# Tuning a minibinder against a Streptomyces rhamnosidase-domain protein

The target is an alpha-L-rhamnosidase C-terminal domain-containing protein from Streptomyces, possibly just one domain of it.

Target sequence: MNQTAESVGYRQLEIAPAVVGDLSHASGSYRTPQGVVSSAWNKDDRGRLTLKVGVPVGSTALVRVPADPQDHVTAHGSSRPTSEGRTADTANYRVGAGRYTFTVG

Starting 88-residue minibinder: SNLRIRISTDGGNLYVEVPMPEKDKKDFDKKKVKKIIKDALKKIKKELKEKGEDIDLSDKTIDQLADEIANMLEQADEVNVHFKFKKN

The two are predicted to dock like this:
């Protein structure tokens, strides 16, 4: 019998920002028991998307980066994001605790 | 639960605090929360239009934003979001 909270000692988050054509920026901050989760994206005048996320210690995140199939996506941060494939409208990455930047263009 | 939404347009900022159901975590009803958020976003769009600002916020986009915010509220005690629309 093992009912300890330690069997769920980390949290898996989903970060899936919605990017719409007439938004130039969206951000959010969310307080969780593990700490503050953040996401923020910006589109420049050329339509290039930059998405920045922060993941607290004790959490991992699946980041669903808005991207069309033809878009080139770069991903970097505190550790190397692991690609988990694409859908028709996202490029998916798994990240651990830290700060990360994704660029779509 | 606390949800605060800031909307920025060419006309300035609109700040909205969205009332949420009581915080019984065992009984978190994501569908009900999502509907509350969708209704709030529709009200924001209507209020902006009445002030002369017709933002492009489709039903699909409202659904996507509401789903994202509902997911955050399921995982968090406080949620603050900021949406900024294009300048002209």

Nothing here comes from an experiment: the structures and all changes in binding are computed.

The site centres on a target strand, S24 to T32, and the preceding loop, A16 to L23. The binder's third strand pairs with the target strand through backbone hydrogen bonds, while its second helix lies against target P17, V20 and Y30. Each mutant is built from and compared with the current lead, which is initially the starting design. Mutations always refer to the binder.

## The paired strands

Mutant 1. Will the target be bound less tightly after N80D+K84I?

Prediction: No, about equally tightly, and the current lead stays. Binder position 80 keeps its backbone bond to target S29. Position 84 loses its bonds to target S24 but still pairs with H25. Pairing uses main-chain atoms, which may explain the tolerance.

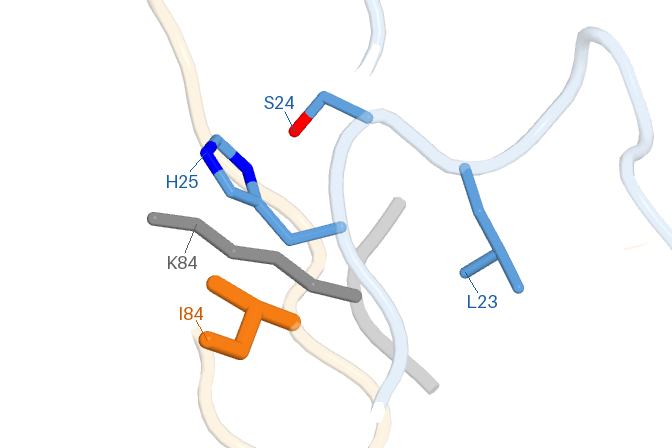
K84I, with the old side chain gray, the new one orange, and target L23, S24 and H25 blue. Here and below, any dashes link polar atoms that lie close in one sampled model; the text follows the consensus of the predictions, so the two can differ.

Mutant 2. Is binding better after E78M+F83V, or not?

Prediction: It is worse. Binder E78 normally forms a salt bridge with target R31, and F83 rests against target L23 and A26. The mutations remove the charge and shrink the hydrophobic side chain. Either could matter, but the mutant cannot be placed reliably, so its contacts are unknown.

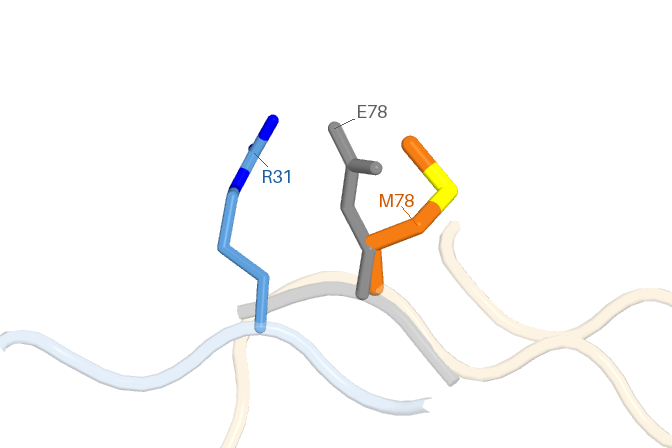
E78M beside target R31.

## The helix, loops and strand ends

Mutant 3. Does E68K improve complementarity with the target?

Prediction: No, binding worsens. Binder E68 lies against target P17 and hydrogen-bonds to the backbone of A18. Lysine reverses the charge and cannot accept a hydrogen bond, a plausible cause, although the new arrangement is uncertain.

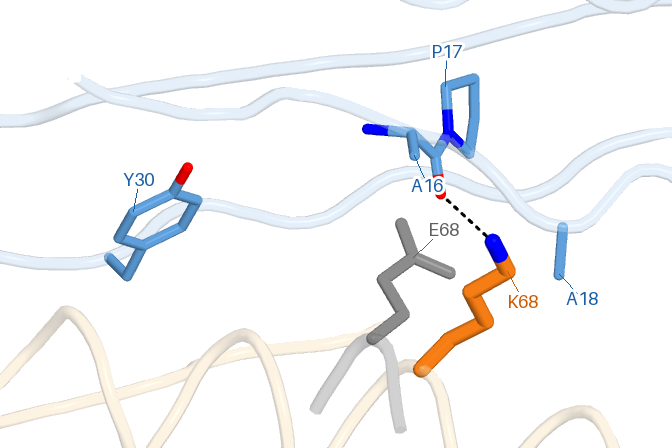
E68K with target A16, P17, A18 and Y30.

Mutant 4. Will the target be held less tightly after A76R?

Prediction: Yes, less tightly. Binder A76 sits in a loop against target Y30 and R31. A second arginine might repel R31, but there is no dependable model of this complex to confirm it.

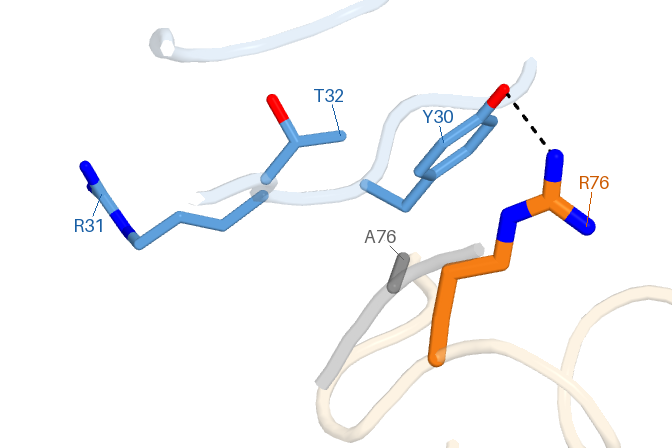
A76R with target Y30, R31 and T32.

Mutant 5. Is binding better after D56K+K84S, or not?

Prediction: Not better; essentially unchanged. Binder loop residue D56 is close to target D22, and lysine keeps the contact while removing the like-charge pairing. Binder S84 still pairs with target H25 but lets go of S24. Relieving the repulsion brings no evident gain in this combination.

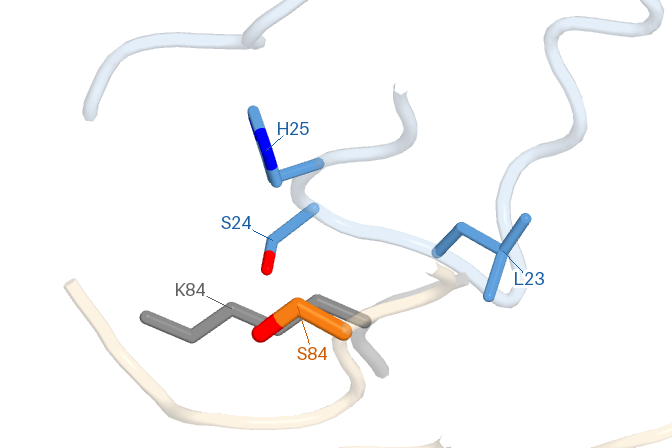
K84S with target L23, S24 and H25.

Mutant 6. Does E68I improve the fit to the target?

Prediction: No, binding worsens. Isoleucine might seem suited to the nonpolar ring of target P17, but its side chain cannot replace the hydrogen bond to A18. That explanation is an inference, since the mutant's position on the target is unresolved.

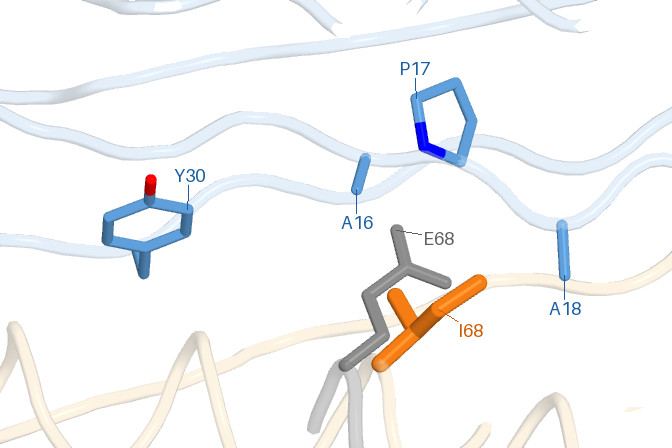
E68I with target A16, P17, A18 and Y30.

Mutant 7. Will the target be bound less tightly after A76F+F85K?

Prediction: No, about as tightly. Binder F76 spreads over target L13, Y30, T32 and V37, so bulk alone seems not to explain the A76R result. Meanwhile, K85 gives up most of phenylalanine's contact with target D22 and L23, and binder D77 loses its backbone bond to target R31. Gains and losses may cancel.

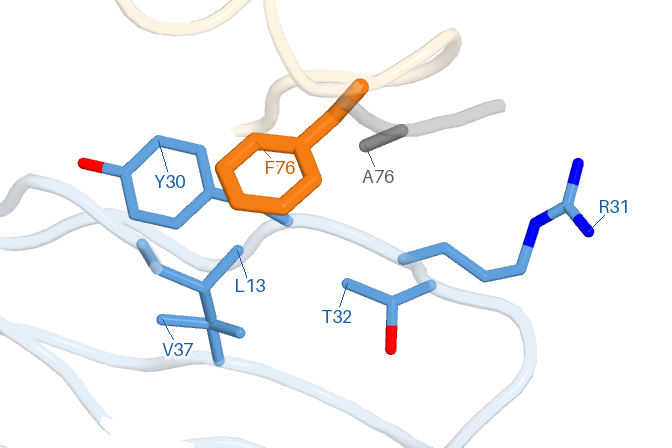
A76F with target L13, Y30, R31, T32 and V37.

Mutant 8. Is binding better after E68I+K84T, or not?

Prediction: It is far worse. The binder again lacks the side chain that bonds to target A18, and it also changes opposite target S24 and H25. The drop exceeds that of E68I alone, suggesting that K84T adds a cost in this background. No trustworthy structure shows why.

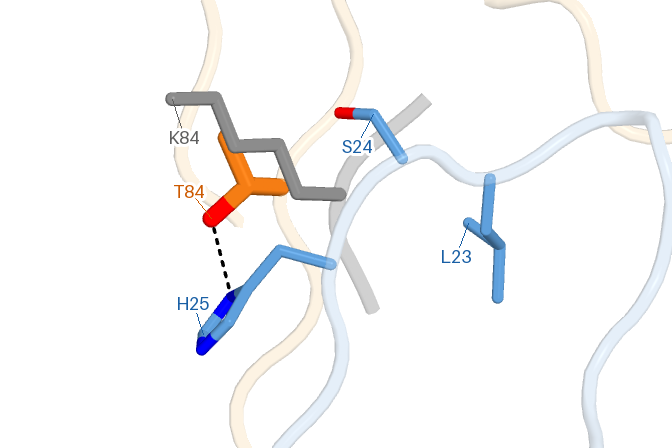
K84T with target L23, S24 and H25.

Mutant 9. Does E78I improve complementarity at the interface?

Prediction: No, binding worsens. This binder loop position loses both its salt bridge and its backbone bond to target R31, and isoleucine only grazes the strand. Binder D77 takes up a salt bridge with R31, apparently without making up the loss.

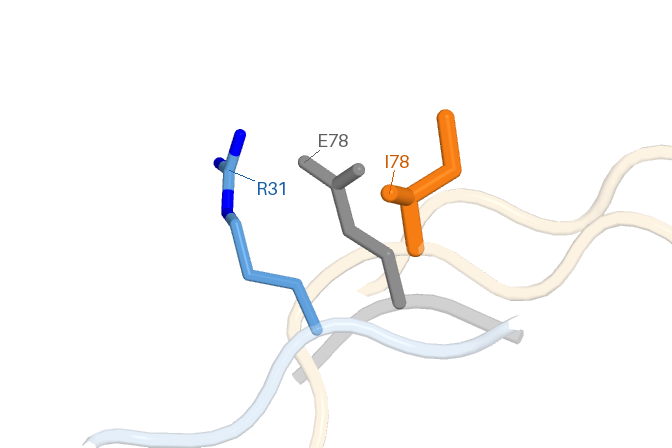
E78I beside target R31.

Mutant 10. Will the target be held less tightly after E68N+F83A?

Prediction: Yes, less tightly. Asparagine may be too short to reach target A18, and alanine removes the ring that covers target L23 and A26. The mutant's placement is doubtful, and the two effects cannot be separated.

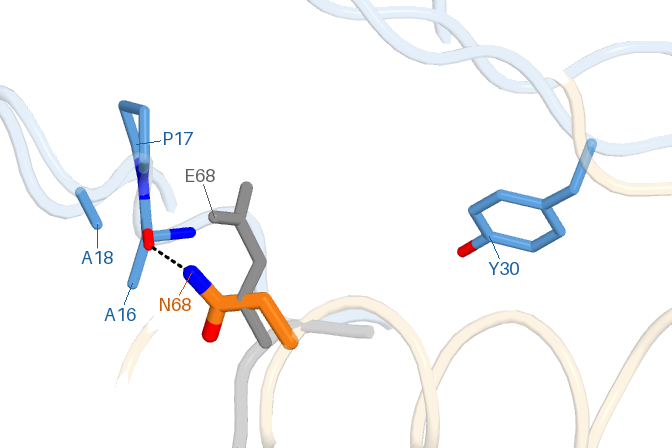
E68N with target A16, P17, A18 and Y30.

Mutant 11. Is binding better after E68D, or not?

Prediction: It is worse. Aspartate keeps the charge but is one methylene shorter, so charge alone is not enough. Reach to the backbone of target A18 probably matters, though the new contacts cannot be established.

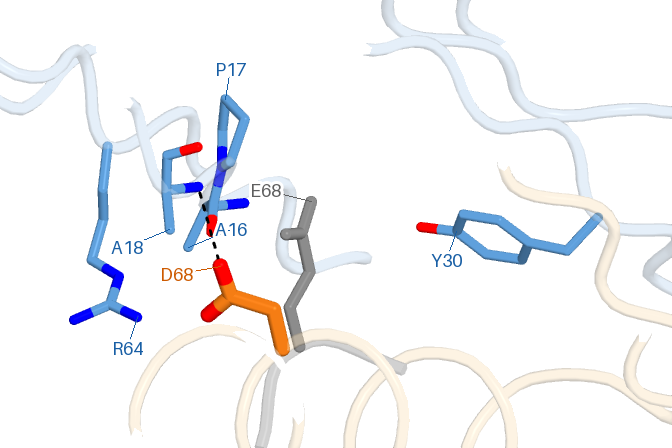
E68D with target A16, P17, A18, Y30 and R64.

## The third strand and its flanking loops

Mutant 12. Does F85L+K86Q improve the fit to the target?

Prediction: No, binding is about unchanged. Binder L85 keeps contact with target L23 but loses D22. Q86 trades a hydrogen bond to target G21 for a backbone bond with D22 and contact with L23 and S24. The exchange appears even, and the starting design is still the current lead.

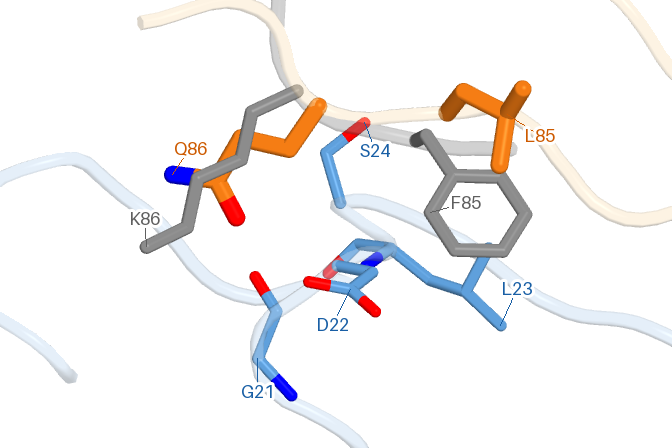
F85L+K86Q with target G21, D22, L23 and S24.

Mutant 13. Will the target be bound less tightly after V81F?

Prediction: No, more tightly, and this mutant becomes the current lead. Binder V81 only brushes target S27 and G28, whereas phenylalanine settles against S27. The larger side chain probably fills spare room beside these small residues.

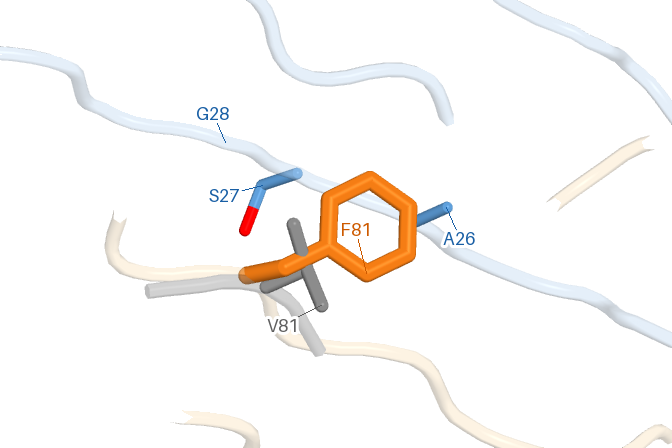
V81F with target A26, S27 and G28.

Mutant 14. Is binding better after A76G+D77S, or not?

Prediction: Far better, yes, and both mutations join V81F in the current lead. Binder G76 largely withdraws from target Y30 and R31, while S77 keeps the backbone bond to R31. Binder Q75 gains contact with target Y30 as binder V79 loses it, and binder E78 loses its backbone bond to R31.

These contacts do not readily explain so large a gain. Glycine's flexibility may let the loop relax between helix and strand, but neither mutation is tested alone.

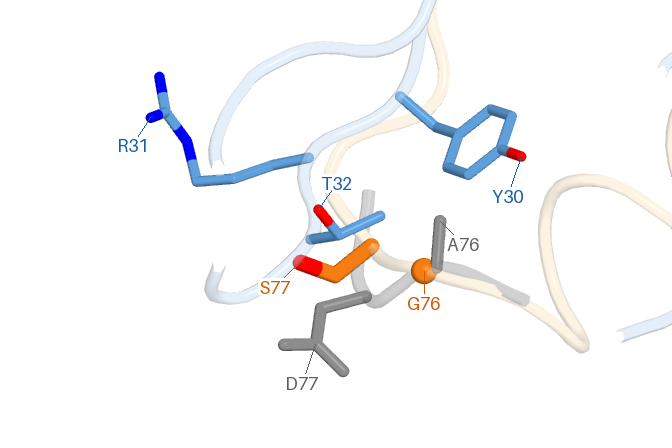
A76G+D77S with target Y30, R31 and T32.

## Along the target's loop and strand

Mutant 15. Does E68Q+N80R improve complementarity with the target?

Prediction: No, binding stays about the same, and neither mutation is kept. Binder Q68 preserves the contact with target P17 and the bond to A18, while R80 still pairs with target S29. Glutamine shares glutamate's length and can accept a hydrogen bond, a combination that lysine, isoleucine, asparagine and aspartate lack. Geometry may therefore matter more than charge, although the changed background and N80R complicate the comparison.

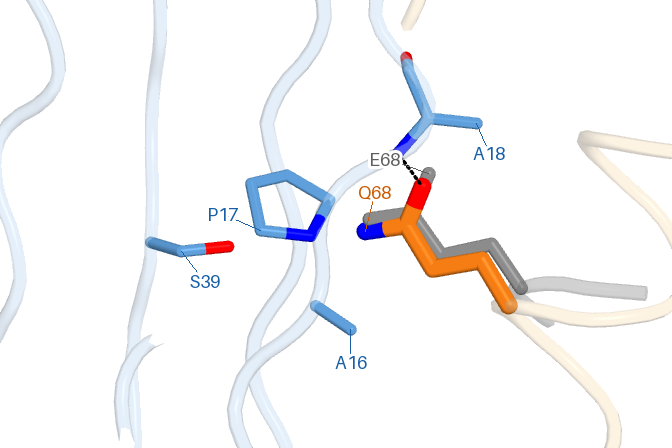
E68Q with target A16, P17, A18 and S39.

Mutant 16. Will the target be held less tightly after D56K+H82D?

Prediction: Yes, less tightly. In the current lead, binder H82 rests against target H25 and hydrogen-bonds to it. Aspartate loses both interactions, keeping only the backbone bond to target S27, while binder K56 scarcely meets target D22. Since D56K is tolerated in mutant 5, H82D is the likelier cause.

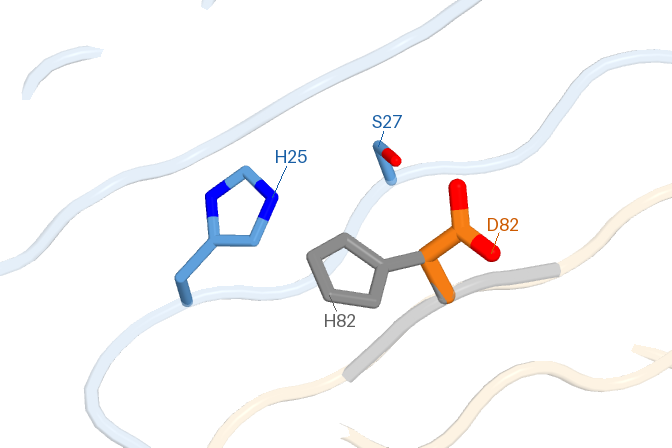
H82D with target H25 and S27.

Mutant 17. Is binding better after T61G+F83N, or not?

Prediction: It is far worse. Binder helix residue T61 touches target V20 and hydrogen-bonds to D22, whereas glycine only skims V20. Binder S58 also loses its bonds to D22. Binder N83 loses target A26 and sets a polar amide against target L23. Both mutations plausibly contribute, in unknown shares.

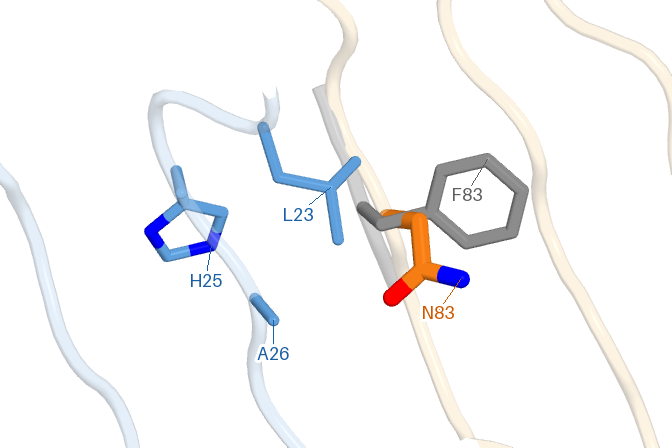
F83N with target L23, H25 and A26.

## The whole interface

The best design is mutant 14, which carries A76G+D77S+V81F. It is predicted to bind far better than the start, and its interface is modelled with confidence.

Final sequence: SNLRIRISTDGGNLYVEVPMPEKDKKDFDKKKVKKIIKDALKKIKKELKEKGEDIDLSDKTIDQLADEIANMLEQGSEVNFHFKFKKN

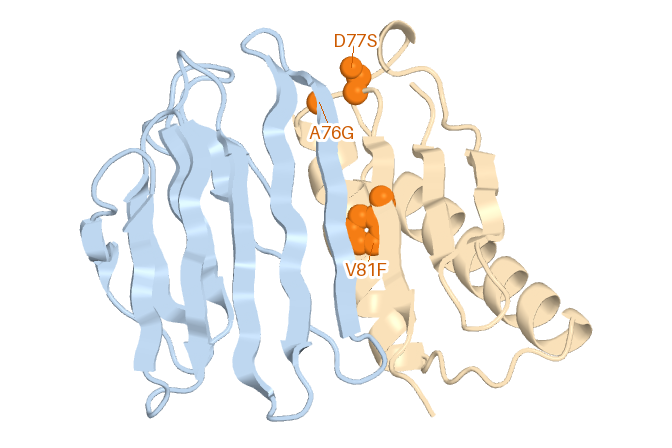
The final complex, with the target pale blue, the binder pale orange, and side chains that differ from the start as orange spheres.

The predictions favor a binder strand paired along the target strand, with side chains that add to the backbone bonds. These are a large phenylalanine at 81 beside target S27 and G28, probably histidine at 82 against target H25, and probably a bulky hydrophobic residue at 83 over target L23 and A26. Binder positions 80, 85 and 86 appear more forgiving, as does 84 in some combinations.

Around that strand, they favor glutamate or glutamine at 68 to reach target A18, glutamate at 78 for target R31, and the small G76 and S77 pair in the connecting loop. The hydroxyl-bearing binder residues S58 and T61 appear useful beside target D22.

The changes to avoid, on these predictions, are a shorter, nonpolar or positive side chain at 68, arginine at 76, and a hydrophobic replacement at 78. Shrinking F83, placing aspartate at 82 and removing the side chain at 61 also look unfavorable, though that evidence comes only from paired mutations.